Biochemist: The target is a STAS-like domain-containing protein from Staphylococcaceae, possibly just one domain of it, and the binder is an 84-residue minibinder.

Target sequence: MGRIIKIANYIDSCTTNDQGRIIKELILLDNDNPVKLSFKGIDSVTTSFVNSLFVDIMFEKGMDFIKNNINIVESNTQINRLIVERLKFEKENRVFS

Starting binder: PSEREEARAVLFELLAAGREMVEELKRHIRENPRKARRLRRLIRIFKDIYAALVAIAGKNPNDPELAKKALKILNDAKEKILAV

The predicted pose of the binder on its target:
């Protein structure tokens, strides 16, 4: 059973770490159901928002979780590019000994 | 500052409680296998309640009393499910 999270229902902008955390916790509440994450009504996001939502999920659950469980809908090219670039940057620059 | 900061603190308390309460309810299912089907339905409802309460509190970032009511409603829902 799929679910949809309309970001604009929860926060008035995608600007702060706090706002990203709100959306992260909604997603992670139900790890067994893939989610459509809708950016309808949102024109742009910040690096802080993307970090506290998508990068945090990548570090907690891994990139495969994002690919398999989070489907971004009703977005735009700039939002999509920032998400992909931030995830790629953090994945490639994460070094563990 | 003070109402917004207080509302923020309560909202984050609500957010942190959600996953913890879901894990508590899942543990309750494992301890009560004869009720598992009914409890799983109630946990789905609990998750919907959580999302609605987060939406209300998140859209009212200067209202700590609304956030406190949301947290109480969520805890009451959890307790009622545990009592099933």

Where do they meet?

Structural biologist: On a mostly helical surface of the target. Its I22, L26, L28 and L29 form a hydrophobic patch, bordered by the charged D18, R21, K24, E25, D30 and E60. At one edge, A8, N9 and Y10 lead into a loop carrying I11 and D12. The binder presents its first and second helices. All structures and outcomes here come from computation, and none from experiment.

Biochemist: Would F12->Q + A55->R be a predicted gain or a loss for binding?

Structural biologist: A gain, so this variant becomes the working design. In the binder's first helix, F12 lay against the target's D18 and R21, whereas Q12 hydrogen-bonds to R21 while still resting on it. In the second helix, A55 touched only the target's Y10, but R55 also reaches N9 and bonds to its backbone. Both plausibly suit these polar edges, though their contributions can't be separated.

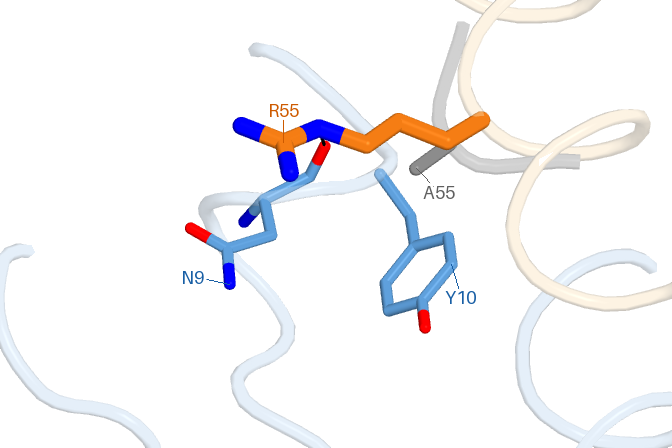
A55->R beside the target's N9 and Y10, with the old side chain gray, the new one orange and target residues blue. Only one of the repeated predictions is pictured each time, with dashes for its possible hydrogen bonds; a bond that most other predictions lack is treated as absent in the text.

Biochemist: Suppose we introduce G18->M. What happens to binding?

Structural biologist: Predicted binding decreases sharply. The binder's G18, in the first helix, only grazes the target's L29. Methionine packs against that leucine, but the binder's R19 and V22 lose contact with it, and R19 also leaves the target's L28. The added bulk probably crowds out its neighbors, and a new salt bridge from binder R4 to target D12 doesn't compensate.

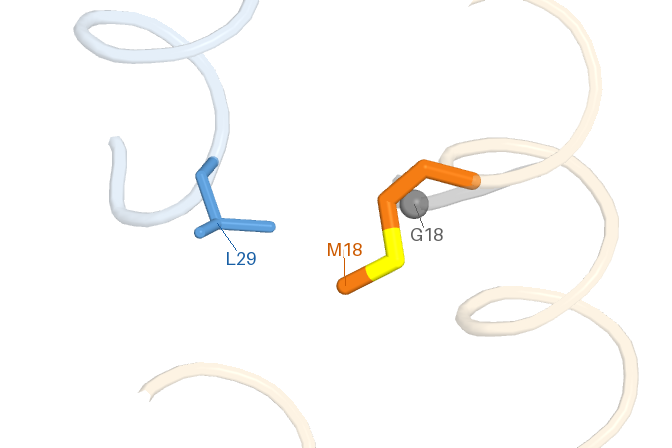
G18->M with the target's L29.

Biochemist: Would swapping the working design for the A70->L variant improve our hit?

Structural biologist: Yes, a predicted improvement, and we carry it forward. Position 70 is in the binder's third helix, where neither residue makes steady contact with the target. The binder's Q12 does gain a hydrogen bond to the target's D18. Leucine might settle the helical bundle, but the contacts don't show how it acts.

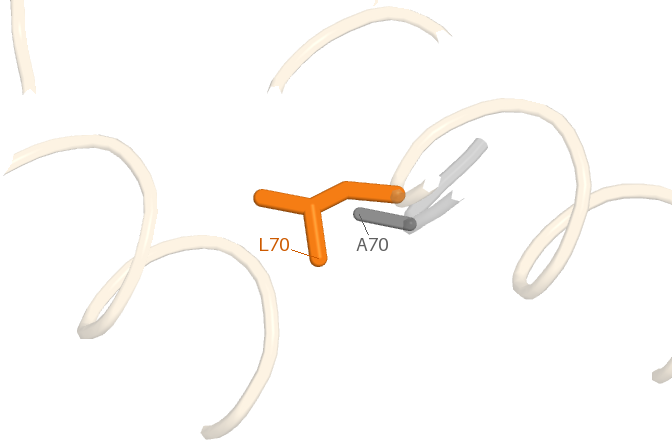
A70->L, with no target residue near enough to draw.

Biochemist: Does A9->R reduce how well the binder holds on?

Structural biologist: No, the computed hold is about the same. This position in the binder's first helix doesn't engage the target with either side chain, so the new charge has no partner there. We keep alanine.

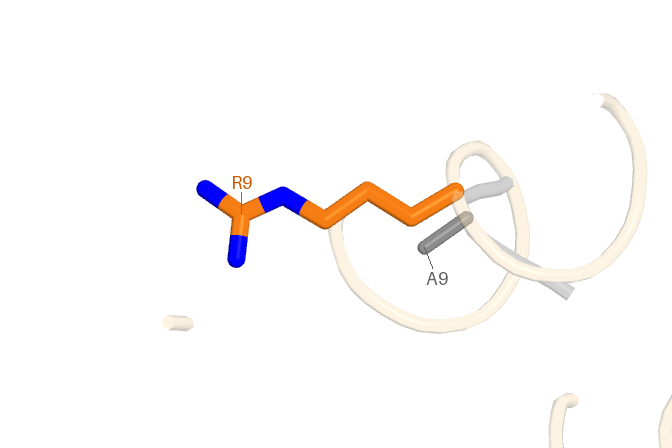
A9->R, with no target residue in range.

Biochemist: Does A16->S + R19->K impair binding?

Structural biologist: Yes, severely, in the prediction. In the binder's first helix, position 16 just brushes the target's R21 either way. R19, despite sitting near the target's like-charged K24, forms salt bridges with its E25 and E60 and lies against L28 and L29. Lysine keeps only the E60 bridge. I suspect arginine's reach and broad tip matter, although the serine isn't tested separately.

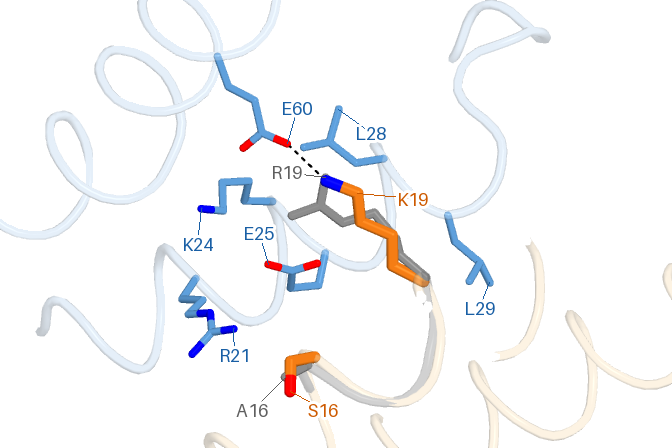
A16->S + R19->K with the target's R21, K24, E25, L28, L29 and E60.

Biochemist: Is I29->M a gain or a loss?

Structural biologist: Neither one, as modelled. The binder's residue 29 lies further along the first helix, and neither hydrophobic side chain has a lasting contact with the target. Isoleucine stays.

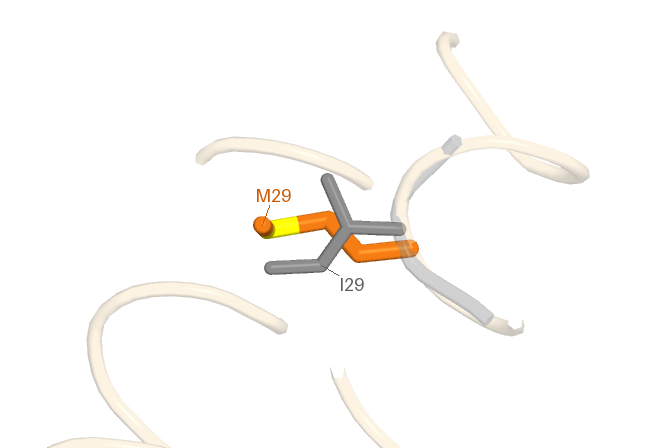
I29->M, with no target residue close enough to show.

Biochemist: What happens to binding with R55->F?

Structural biologist: It is predicted to fall steeply. Phenylalanine still rests on the target's N9 and Y10, but cannot donate arginine's hydrogen bond to the N9 backbone. One turn along, the binder's K59 also loses its bond to the target's A8 backbone and its packing on N9 and Y10. The ring seems to disturb this whole edge.

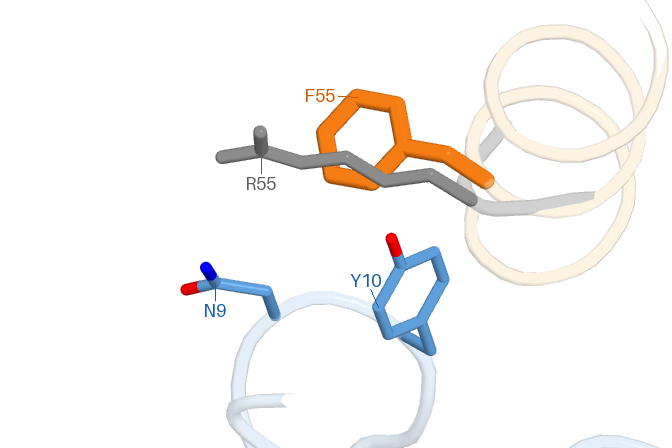
R55->F with the target's N9 and Y10.

Biochemist: Would the Q12->L + Y50->F variant be an improvement on the working design?

Structural biologist: No, a major predicted setback. The binder's Q12 hydrogen-bonds to the target's D18 and R21, while leucine merely touches D18. In the second helix, F50 covers the target's L26 and L29 as tyrosine did. The binder's L11 and V54 gain some packing, but R55 loses its backbone bond and K59 loses the target's Y10 and a salt bridge to D12. Leucine looks ill suited to charged partners, though the missing tyrosine hydroxyl may also count.

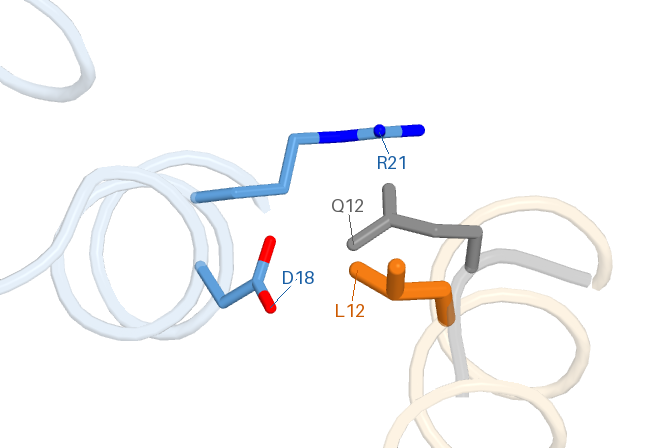
Q12->L with the target's D18 and R21.

Biochemist: Does K47->R + R55->N loosen the binder's hold?

Structural biologist: Yes, the modelled hold is greatly reduced. In the binder's second helix, R47 keeps lysine's packing on the target's L29 and D30 and its D30 salt bridge, adding a bond to the L29 backbone. N55 bonds to the backbone of the target's N9 and Y10, and binder A51 gains contact with Y10. Yet position 55 stops packing on N9, and the binder's K59 lets go of A8 and N9. Extra hydrogen bonds apparently don't make up for unsettling that lysine, though either mutation could be responsible.

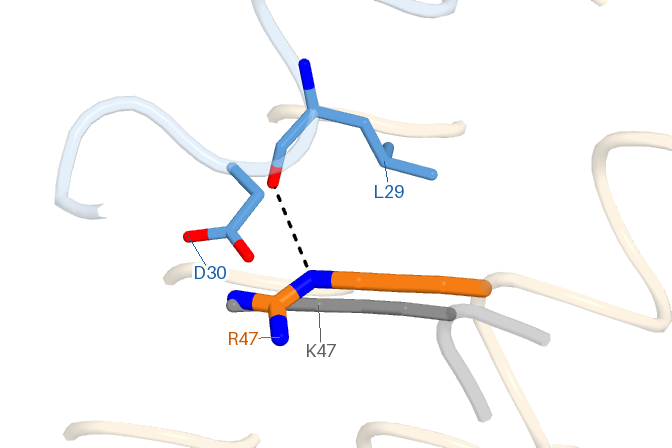
K47->R with the target's L29 and D30.

Biochemist: Is binding impaired by K47->I + V54->D?

Structural biologist: Yes, it is predicted to be badly impaired, and the variant finds no reliable placement on the target. Isoleucine cannot replace the binder's K47 salt bridge to the target's D30. Aspartate puts a charge where V54, also in the second helix, met the target's hydrophobic L26. Either could be costly.

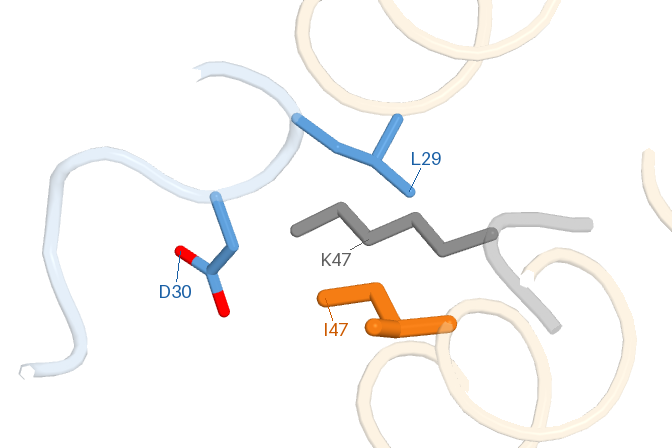
K47->I with the target's L29 and D30.

Biochemist: Would R19->Y + V22->G be a gain or a loss?

Structural biologist: A large computed loss, with a binding arrangement too uncertain to read contacts from. Tyrosine lacks the charge that pairs the binder's R19 with the target's E25 and E60. Glycine removes the V22 side chain that lay on the target's L29, and may also destabilize the binder's first helix.

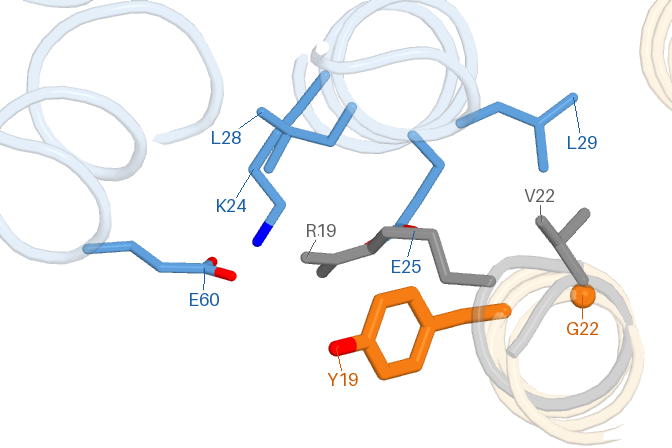
R19->Y + V22->G laid onto the earlier design's pose, with the target's K24, E25, L28, L29 and E60.

Biochemist: Say we introduce R4->E. What does binding do?

Structural biologist: Predicted binding stays put. Near the start of the binder's first helix, neither residue holds a steady target contact, which may be why reversing the charge is tolerated. Binder L11 picks up the target's D18, while K47 loses some packing on the target's D30. The working design is unchanged.

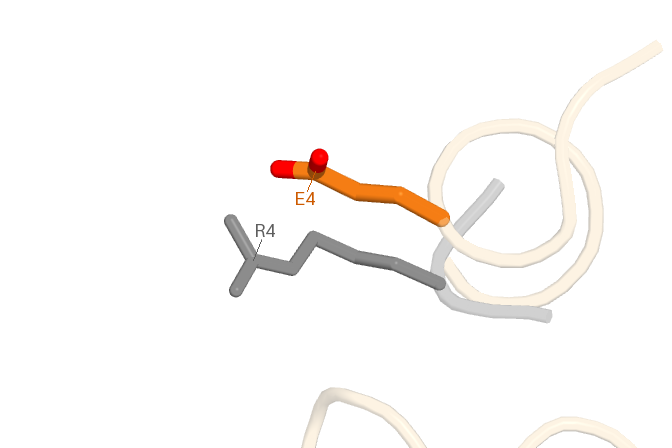
R4->E, with no target residue nearby to draw.

Biochemist: Would switching to R8->H + A51->G improve our hit?

Structural biologist: No, it's a lateral change in the prediction, and we don't adopt it. In the binder's first helix, histidine replaces R8's salt bridge to the target's D18 with a hydrogen bond. Position 51, in the second, only skims the target's Y10 and L26 either way. Binder L11 gains contact with D18, and R55 loses its bond to the target's N9 backbone, so that bond alone seems not to be decisive.

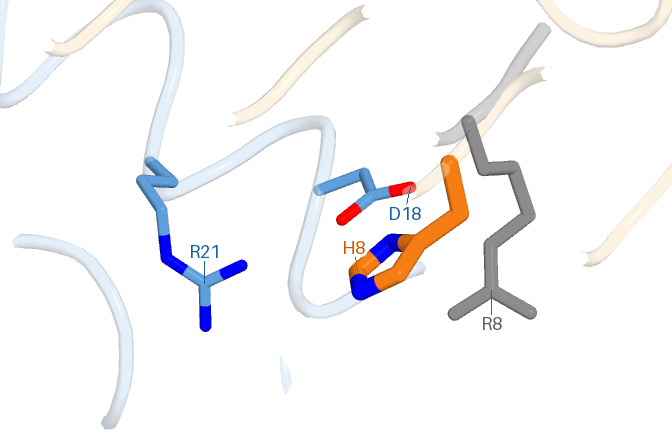
R8->H with the target's D18 and R21.

Biochemist: Does R8->K + K47->L weaken the hold?

Structural biologist: Yes, the expected hold is much weaker. The binder's K8 preserves the salt bridge to the target's D18. L47 still touches the target's L29 and D30 but cannot pair with D30's charge, which is my main suspect. However, binder Q12 also loses its bond to D18, and L15 slips off the target's R21. New contacts from binder L11 to target I22 and binder K26 to target D32 don't rescue it.

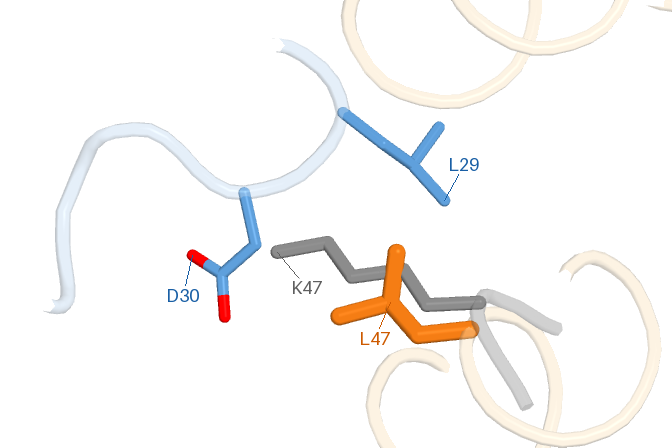
K47->L with the target's L29 and D30.

Biochemist: Does K59->S impair binding?

Structural biologist: Yes, predicted binding suffers heavily. From the binder's second helix, K59 bonds to the backbone of the target's A8 and I11, lies along N9 and Y10, and forms a salt bridge with D12. Serine keeps none of this, presumably because it is short and uncharged.

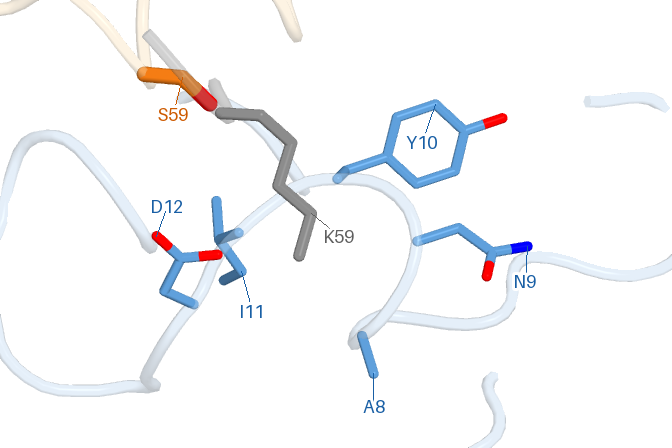
K59->S with the target's A8, N9, Y10, I11 and D12.

Biochemist: And G18->F + K59->Q, gain or loss?

Structural biologist: A large loss in the model, and the binder shifts on the target. Neither new side chain finds a steady contact, so the K59 network is gone. The binder's R8 also loses its bridge to the target's D18, and Q12 its bonds to D18 and R21. Bulk at 18 and lost charge at 59 could each contribute, given the single mutations at those positions.

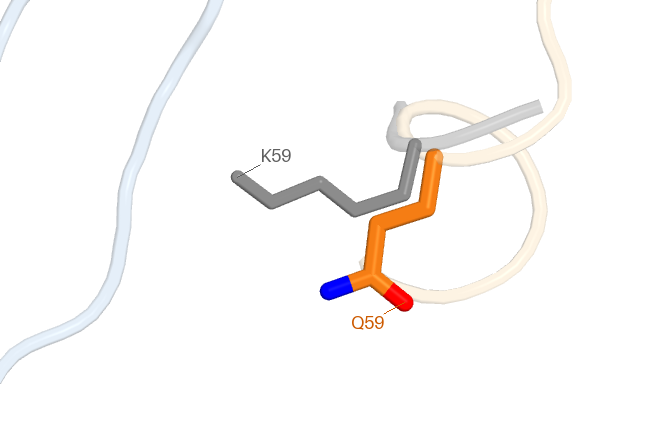
K59->Q with the old binder laid onto the new pose, and no target residue close enough to draw.

Biochemist: What happens if we introduce L11->V + R55->H?

Structural biologist: Computed binding drops a long way. In the binder's first helix, L11 only grazes the target's I22, and valine makes no steady contact. H55 stays on the target's N9 and Y10 without the backbone bond. Binder K59 loses its packing on both, and Q12 its bond to the target's D18. As with phenylalanine and asparagine, replacing R55 coincides with a disturbed K59, though valine may share the blame.

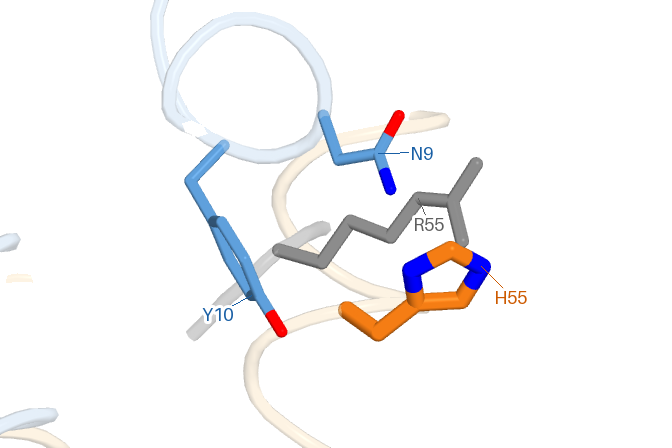
R55->H with the target's N9 and Y10.

Biochemist: Would trading the working design for the K59->I variant improve matters?

Structural biologist: No, a predicted setback, though milder than with serine. Isoleucine makes only glancing contact with the target's Y10. Its branched hydrocarbon cannot supply lysine's backbone bonds or the salt bridge to the target's D12.

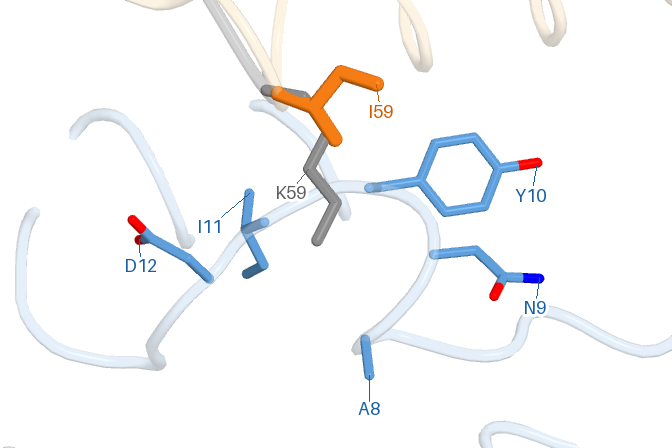
K59->I with the target's A8, N9, Y10, I11 and D12.

Biochemist: Which design comes out best overall?

Structural biologist: The one carrying F12->Q + A55->R + A70->L. It is predicted to bind better than the start, and its interface is modelled with confidence.

Final binder: PSEREEARAVLQELLAAGREMVEELKRHIRENPRKARRLRRLIRIFKDIYAALVRIAGKNPNDPELAKKLLKILNDAKEKILAV

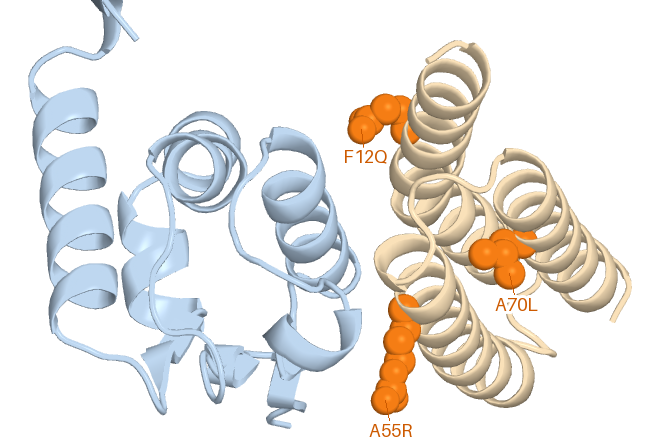
The final complex, with the target pale blue, the binder pale orange and the side chains that differ from the start as orange spheres.

Biochemist: So what does this target want from a binder?

Structural biologist: The predictions favor a hydrophobic center ringed by long polar side chains. The binder's L15, V22, Y50 and V54 cover the target's I22, L26 and L29, with binder G18 leaving room beside L29. At one edge, binder K59 meets the target's backbone and D12, with R55 alongside on N9 and Y10. Single mutations support that lysine and arginine most directly.

From paired mutations, the predictions also favor binder R19 for the target's E25 and E60, K47 for its D30, and Q12 for its D18 and R21. Binder position 8 seems to accept arginine or histidine as a polar partner for D18. Away from the interface, leucine is favored at binder position 70, while 4, 9 and 29 tolerate the substitutions tried.

They disfavor bulk at binder position 18, replacing R55 or K59, and probably charge at 54 or hydrophobic residues in place of the polar rim. A mutation that adds a contact can still lower predicted binding if its neighbors lose theirs.